Q: What chemical problem does this site on a bacterial ferredoxin pose?

A: It mixes acidic side chains on short helices with loops offering exposed backbone and nonpolar patches. An antibody Fv must replace the water around those polar groups while fitting the surface between them. Nothing here comes from an assay: structures and effects on binding are all model predictions.

Q: These are the sequences.

Target: MAKYKVELIKEDCTACETCTEDCPDHFEMGDDGLSHIKDSTNSGGNDVLEVDDIGCIQDAAENCPVNCIHLYEGDVEPQII

Starting Fv: VH: QVQLQQSRAELARPGASVKMSCKASGYTLTGFSIQWVKQRPGQALEWIGYIRLSDGETKNNQKFKDKATLTADKSSSTAYMQLSSLTSDDSAVYYCARKRFNKGYWGQGTTLTVSS VL: DIVLTQSPAILSVTPGDSVSLSCRASQSSGLNYHWYQQRSHESPRLLITYITQLGSGIPSRFSGNGSGTDFTLNINSVETEDFGMYFCQQRLGGIYTFGGGTKLEIK

Backbone model:
């Protein structure tokens, strides 16, 4: 069972490159011109990834100008970022 | 409550090195980054660089590339900055800081005085 | 290369006045502009992030606006605790830059 869930709210994304600067291991610019989580699945139009090690994802989420990167611990819990 | 506690004031001779610390207290995720900022008396804030604790990655203002070395101890949530080859121009208050979206955290500052 | 120019350098006002402080960037970085307050003998304090977002615990008399390379910090009805230094900050390509500051002082 993965320890963390990461969700990128594509509707809120402004195509800024802050997340790809902070965390290129997990974020890239997609073909739609918006940020994308590498190796993610689509859930309701959002990118979702489950990981055991949050790594640089925390910095990407904390530095997001529009707060479109959300972190959850374990099951669906209150957002930790 | 998250706080940034910086090490005590330093008095040093020209040509020496000093190492100061910034400890984050509180129960948080361990993957945060710490910024370092210089301020000479009566002058503007200068960004020195940051260190990301998750992987030890740093970014530095080119002005400080050979002056300041940033390190961290992830297990103790402590960031360090070493200043080398000190001159009187290095006399300043040095702050550590962290920003989490609209929440800003600043240490109390460490005063460095370089005198002969 | 990146320069933030703040004006005026000094702004003398009476408590109760409303003021605007200017910050101009040599290059645009979208939303990555922030404002800090520093009272005498204190650490800086985050006032505004991402141009318009009020920092946590900051009173609503502070506001920010702007676009492109021109940004403004507004203080509506200055209070005595507001005197001090104000710095803007930009992030571009992972590099942070502060402006030179505006001193807000009592007339």
């Amino acid at each position: 069972m993965a320890k963390y869930k990461v969700e990128l709210i594509k509707e809120d994304c402004t195509a800024c490159e802050t997340c790809t600067e902070d965390c290129p291991d997990h974020f890239e610019m997609g073909d739609d011109g918006l940020s994308h989580i590498k190796d993610s699945t689509n859930s309701g139009g959002n990118d979702v990834l489950e990981v055991d090690d949050i790594g640089c994802i925390q910095d990407a989420a904390e530095n997001c100008p529009v707060n479109c990167i959300h972190l959850y611990e374990g099951d669906v819990e209150p957002q930790i970022i | 409550q998250v706080q940034l506690q910086q090490s005590r004031a330093e008095l040093a001779r020209p040509g020496a090195s000093v190492k100061m610390s910034c400890k984050a207290s509180g129960y948080t995720l361990t993957g945060f980054s710490i910024q370092w900022v210089k301020q000479r008396p009566g002058q503007a804030l200068e960004w020195i660089g940051y260190i990301r604790l998750s992987d030890g990655e740093t970014k530095n203002n080119q002005k400080f590339k050979d002056k300041a070395t940033l390190t961290a101890d992830k297990s103790s949530s402590t960031a360090y900055m070493q200043l080398s080859s000190l001159t009187s121009d290095d006399s300043a208050v040095y702050y550590c800081a962290r920003k989490r979206f609209n929440k800003g955290y600043w240490g109390q500052g460490t005063t460095l005085t370089v005198s002969s | 290369d990146i320069v933030l120019t703040q004006s005026p350098a000094i702004l003398s006002v009476t408590p109760g006045d409303s003021v605007s402080l200017s910050c101009r960037a040599s290059q645009s970085s979208g939303l990555n502009y922030h404002w800090y307050q520093q009272r005498s003998h204190e650490s800086p304090r985050l006032l505004i992030t991402y141009i318009t977002q009020l920092g946590s615990g900051i009173p609503s008399r502070f506001s920010g606006n702007g676009s492109g390379t021109d940004f403004t910090l507004n203080i509506n009805s200055v209070e005595t605790e507001d005197f001090g230094m104000y710095f803007c900050q930009q992030r571009l390509g992972g590099i942070y830059t502060f402006g030179g500051g505006t001193k807000l002082e009592i007339k």

How are residues named?

A: Binder residues carry HC for heavy chain or LC for light chain; all others are the target's. Numbering is sequential along each chain, not by an antibody scheme. Each candidate is compared with the parent, the best design so far.

Q: The first candidate has HC L to D at position 29 and LC G to S at position 93. The leucine rests against Y4, Q58 and I80; the glycine grazes E21. How would these mutations change engagement?

A: They weaken predicted engagement greatly, leaving no reliable placement. A carboxylate probably suits that largely nonpolar patch poorly, though the serine may contribute.

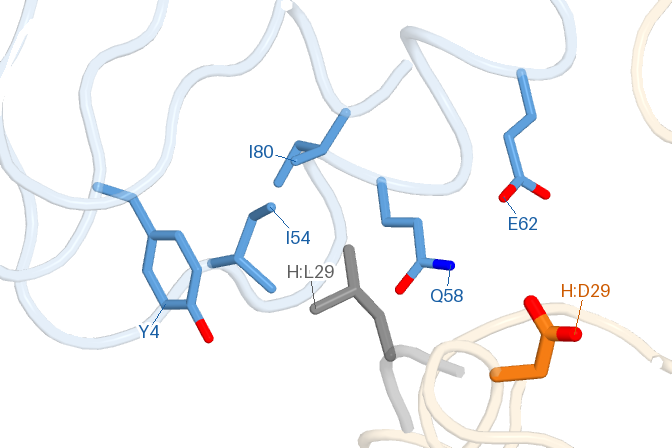
HC L to D at position 29, overlaid on the parent's pose near Y4, Q58 and I80, with the old side chain gray, the new orange and target residues blue. Throughout, dashed lines are the polar contacts of just the one model drawn; the description keeps to bonds found in a majority of the models.

Q: Could HC G to R at position 31 with LC R to H at position 91 tighten the hold? The glycine's backbone hydrogen-bonds to Q58; the arginine forms salt bridges with E21 and D22.

A: No, the predicted hold is far looser, and the docking uncertain. Added bulk near Q58 or lost charge pairing could be responsible.

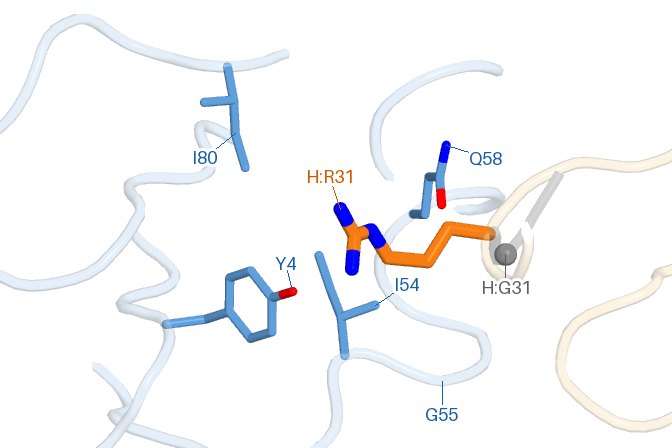
HC G to R at position 31, overlaid on the parent's pose near Y4, I54 and Q58.

Q: True or false: with only LC R to Y at position 91, replacing that partner of E21 and D22, binding falls below the parent's.

A: True, it is predicted to bind far less well, with no dependable arrangement. This isolates the position and suggests the acidic pair needs a positive partner.

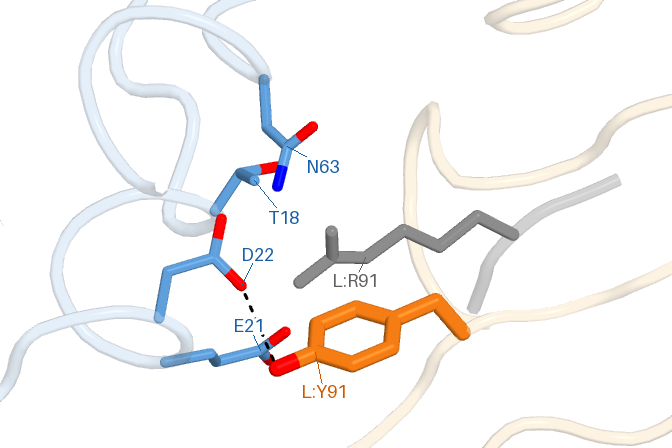
LC R to Y at position 91, near E21 and D22.

Q: Take HC S to T at position 33 and HC R to Y at position 100. The serine hydrogen-bonds to D59; the arginine lies against E62. Stronger or weaker?

A: Neither; predicted binding is comparable. Threonine keeps the hydrogen bond and tyrosine still meets E62, so both apparently fill the old roles. The parent stays.

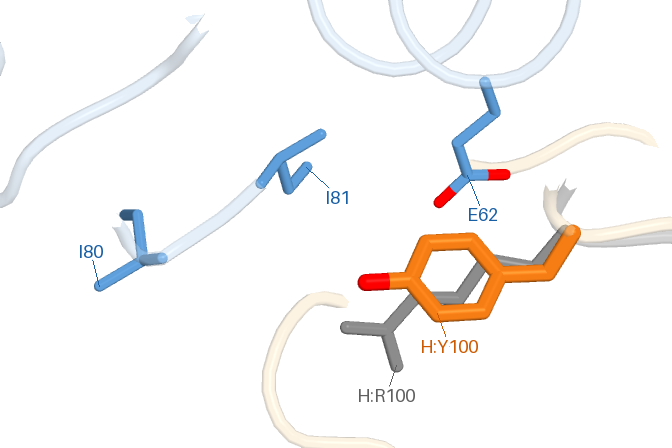
HC R to Y at position 100, near E62 and I80.

Q: In HC CDR3, K99 skims E62 and N63, while F101 contacts N67 and bonds backbone to backbone with E62. How would HC K to L at position 99 with HC F to Y at position 101 change engagement?

A: Predicted engagement drops sharply, and no credible complex emerges. Losing a positive charge near E62 may matter, but the mutations cannot be separated.

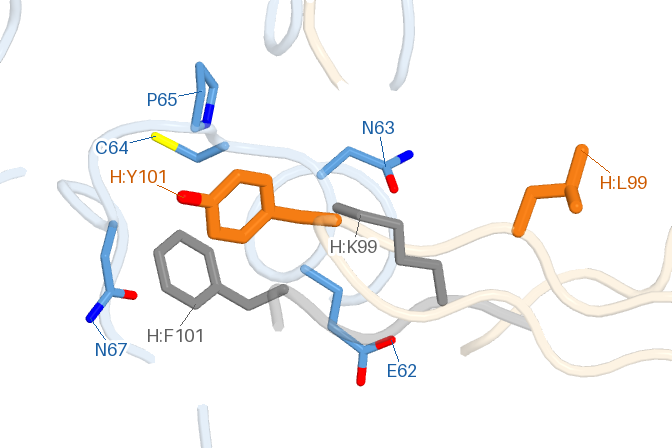
HC K to L at position 99 and F to Y at position 101, near E62, N63 and N67.

Q: Could HC F to H at position 32 with HC R to H at position 52 tighten the hold? The phenylalanine brushes Q58 and D59. The arginine touches C56, salt-bridges D59 and hydrogen-bonds to D22's backbone.

A: No, a much looser hold is predicted, without a trustworthy pose. Histidine, shorter and mostly neutral, probably cannot replace arginine, though the ring swap may also hurt.

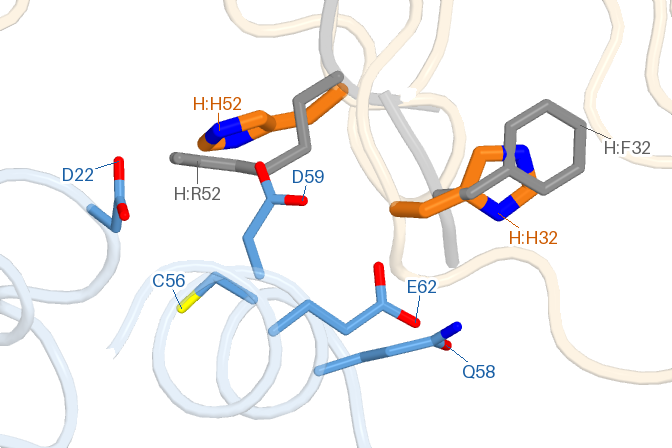
HC F to H at position 32 and R to H at position 52, near C56, Q58 and D59.

Q: LC Y50 hydrogen-bonds to N63's backbone and covers C64 and P65. True or false: LC Y to V at position 50 makes binding worse.

A: False; it is predicted to bind about as well, and the parent stays. Valine touches only P65, which LC L31 no longer contacts. The tyrosine's hydrogen bond seems dispensable.

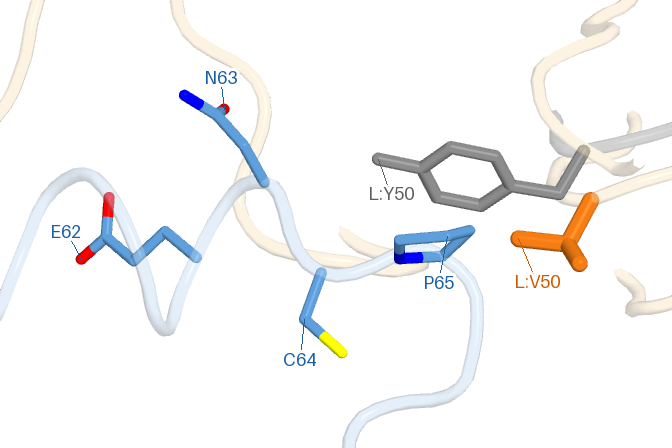
LC Y to V at position 50, near N63, C64 and P65.

Q: Now that same tyrosine over C64 and P65 changes by LC Y to K at position 50, alongside LC Y to F at position 96, which grazes N63. Stronger or weaker?

A: Weaker, by prediction. The lysine hydrogen-bonds to N67 and the backbones of E62 and C64, but the binder repositions and HC R98 loses its salt bridge to E62. The new bonds may not repay that rearrangement.

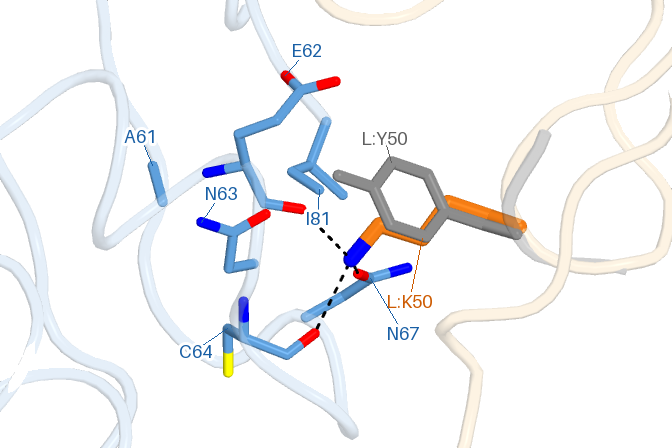
LC Y to K at position 50, near E62, C64 and N67, with the parent overlaid on the new pose.

Q: How would HC S to N at position 54 with LC N to Q at position 32 change engagement? The serine only skims G55, and the asparagine T18 and P65.

A: They strengthen predicted engagement, and this becomes the parent. HC N54 hydrogen-bonds to G55's backbone and LC Q32 to T18, while HC R100 gains a salt bridge with E62. Each longer side chain plausibly closes a gap, though neither earns sole credit.

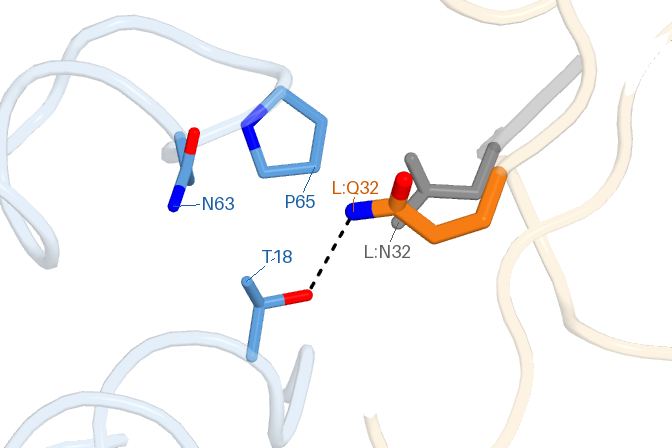
LC N to Q at position 32, near T18, N63 and P65.

Q: Could HC F to R at position 101 tighten the hold? The ring now contacts A61, E62, N67 and I81, and the backbone bonds to E62.

A: Yes, a tighter hold is predicted, so it carries forward. Arginine keeps the backbone bond and lies along E62 and N67. Its charge likely suits the acidic surroundings, although no new salt bridge appears.

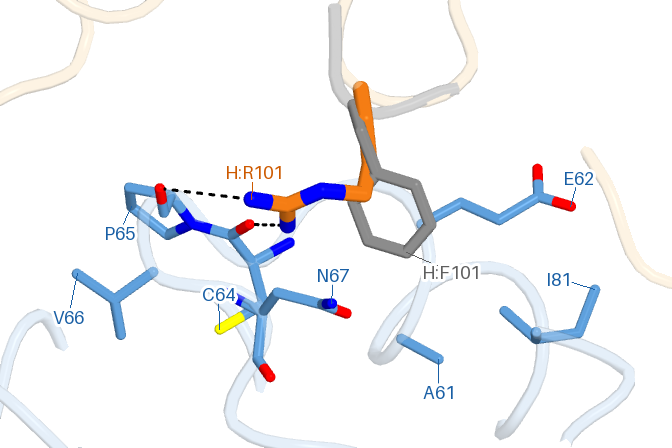
HC F to R at position 101, near E62, P65 and N67.

Q: True or false: HC K to E at position 99 with LC Y to F at position 96 makes binding worse. Both old residues brush N63, and the lysine also E62.

A: True, predicted binding is far poorer. The glutamate only grazes N63, the phenylalanine has no lasting contact, and LC R91 loses its bridge to E21. Charge repulsion is plausible, but the lost hydroxyl may count too.

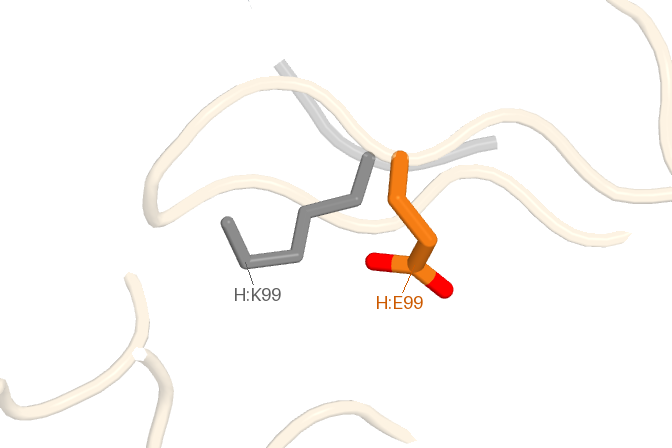
HC K to E at position 99, with no target residue close enough to draw.

Q: Consider HC S to T at position 33 and LC G to V at position 94. The serine bonds to D59 through side chain and backbone; the glycine skims E21. Stronger or weaker?

A: Neither; the prediction is comparable, and the parent stays. Threonine hardly reaches D59 now, while valine settles against E21, perhaps offsetting the loss.

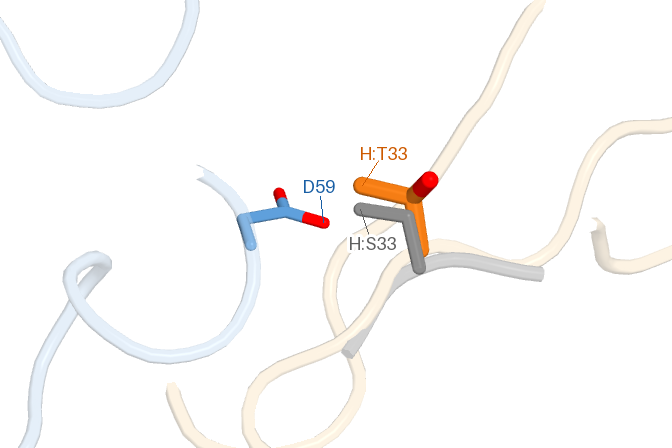
HC S to T at position 33, beside D59.

Q: How would HC R to Y at position 52 with HC R to K at position 100 change engagement? HC R52 touches C56 and salt-bridges D59; HC R100 salt-bridges E62 and bonds to I80's backbone.

A: Predicted engagement is much weaker. Tyrosine hydrogen-bonds to D59 and D22's backbone, and lysine merely leans on E62. Neutral contacts apparently cannot replace the salt bridges.

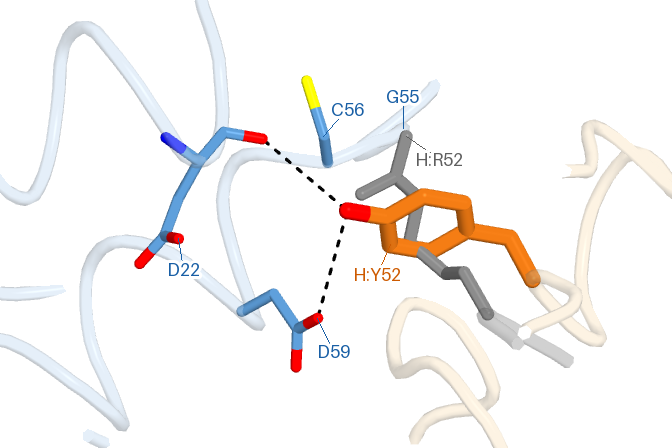
HC R to Y at position 52, near D22, C56 and D59.

Q: Could LC Y to F at position 50 with LC G to K at position 94 tighten the hold? The tyrosine bonds to N63's backbone and covers C64 and P65; the glycine grazes E21.

A: Yes, the modelled hold is tighter, making this the parent. Phenylalanine spans N63, C64 and P65, lysine bonds to E21's backbone, and LC Q32 picks up N63's backbone. HC R100 loses its salt bridge. Retained ring contact plus added positive charge may explain the gain.

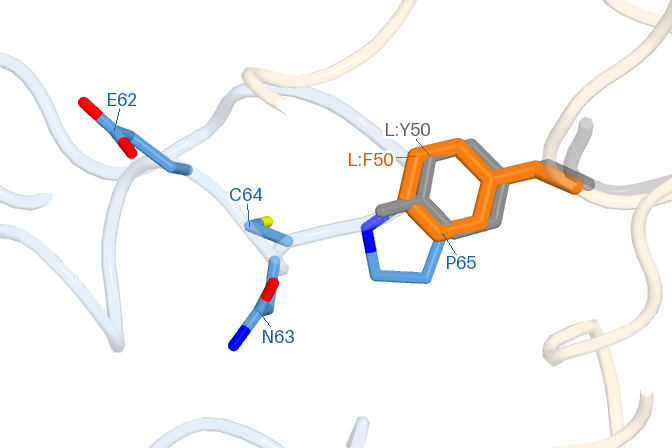
LC Y to F at position 50, near N63, C64 and P65.

Q: True or false: HC R to Y at position 101 with LC R to N at position 91 makes binding worse. HC R101 now bonds to the backbones of E62, C64 and P65; LC R91 pairs with E21 and D22.

A: True, it is predicted to bind less well. Tyrosine rests on C64, P65 and N67, keeping only the E62 bond, and asparagine just brushes N63. LC K94 switches to a salt bridge with D59, probably too little compensation.

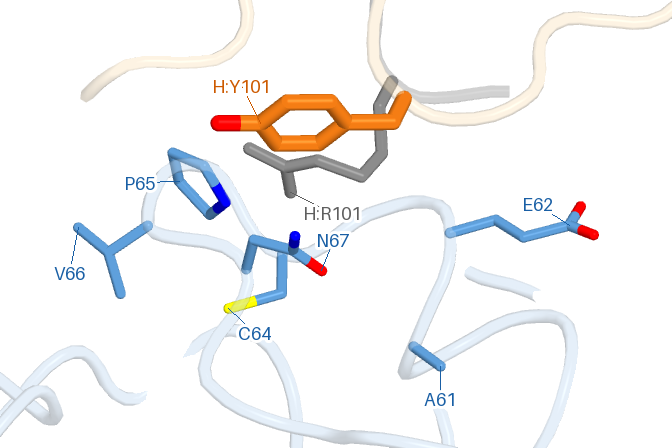
HC R to Y at position 101, near E62, C64, P65 and N67.

Q: Take HC G to L at position 31, where the backbone bonds to Q58, and LC G to R at position 93, which skims E21. Stronger or weaker?

A: Weaker in the prediction. The arginine still only skims E21. The leucine reaches Y4, I54 and I80, but HC L29 loses Y4 and Q58, suggesting the leucines compete for one patch.

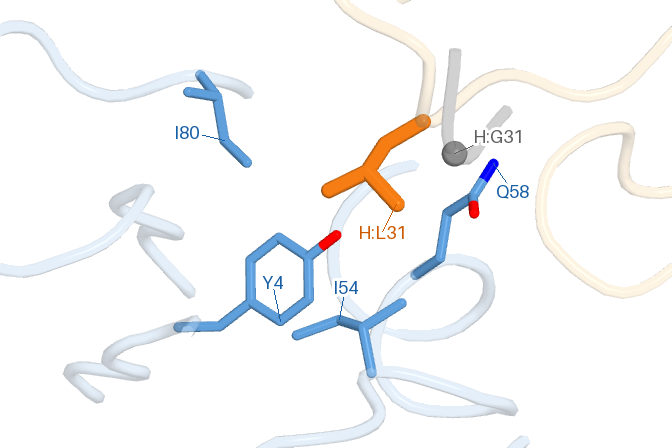
HC G to L at position 31, near Y4, I54 and I80, with the parent overlaid on the new pose.

Q: How would engagement change if HC G to L at position 31, again at Q58, accompanied HC R to S at position 52, the partner of C56 and D59?

A: It weakens greatly in the model. The binder moves, the leucine again displaces HC L29, and serine only grazes Q58. The steeper fall points to the missing arginine, even though LC K94 reaches D59.

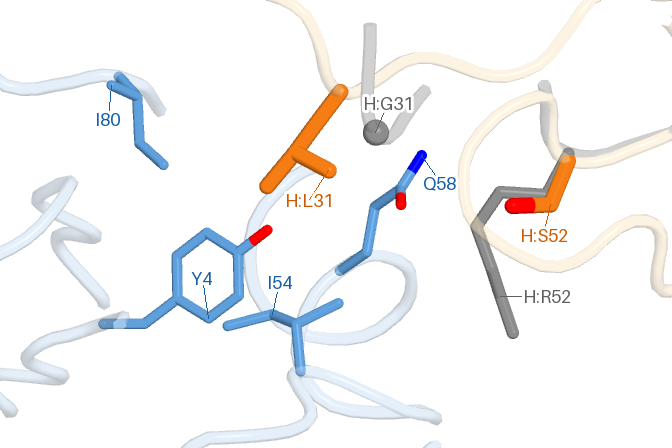
HC G to L at position 31 and R to S at position 52, with Y4, I54, Q58 and I80 drawn and the parent overlaid on the new pose.

Q: Could HC L to K at position 29 with HC R to S at position 101 tighten the hold? The leucine contacts Y4, Q58 and I80; the arginine bonds to the backbones of E62, C64 and P65.

A: No, the predicted hold is far looser. The binder slides, lysine lies against P78 and I80, serine hardly meets E62 and N67, and HC S33 trades D59 for E62. Both mutations probably remove useful anchors.

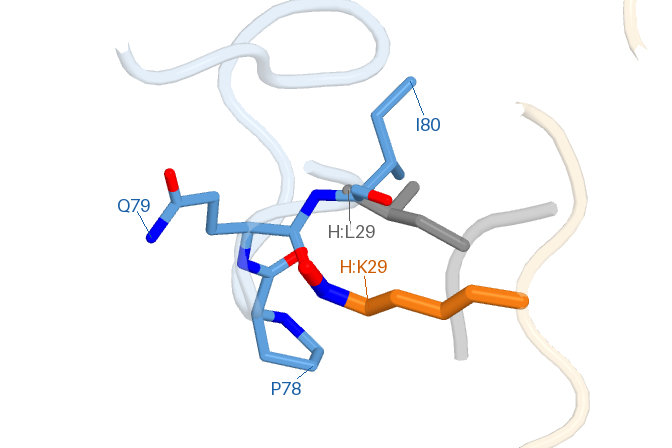
HC L to K at position 29, near P78 and I80, with the parent overlaid on the new pose.

Q: Which design is best overall?

A: The one carrying HC N54 and R101 with LC Q32, F50 and K94. It is predicted to bind far better than the start, with a confidently modelled interface.

Final Fv: VH: QVQLQQSRAELARPGASVKMSCKASGYTLTGFSIQWVKQRPGQALEWIGYIRLNDGETKNNQKFKDKATLTADKSSSTAYMQLSSLTSDDSAVYYCARKRRNKGYWGQGTTLTVSS VL: DIVLTQSPAILSVTPGDSVSLSCRASQSSGLQYHWYQQRSHESPRLLITFITQLGSGIPSRFSGNGSGTDFTLNINSVETEDFGMYFCQQRLGKIYTFGGGTKLEIK

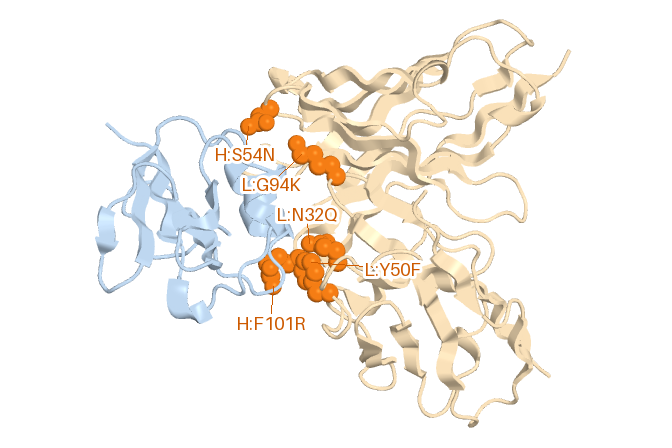
The final complex, with the target pale blue, the binder pale orange and side chains differing from the start as orange spheres.

Q: What does this target want from a binder?

A: The predictions favor positive side chains facing its acids: LC R91 at E21 and D22, HC R52 at D59, and HC R98 and R101 around E62, with LC K94 reaching E21's backbone. They favor amides at HC 54 and LC 32, long enough to bond with G55 and T18. Nonpolar contact comes from HC L29 against Y4 and I80, and from an uncharged residue at LC 50 over P65, phenylalanine in the best design.

They disfavor replacing LC R91, HC R52 or HC K99, putting charge at HC 29 or LC 50, and adding bulk at HC 31. Of these warnings, only the one for LC R91 rests on an isolated mutation.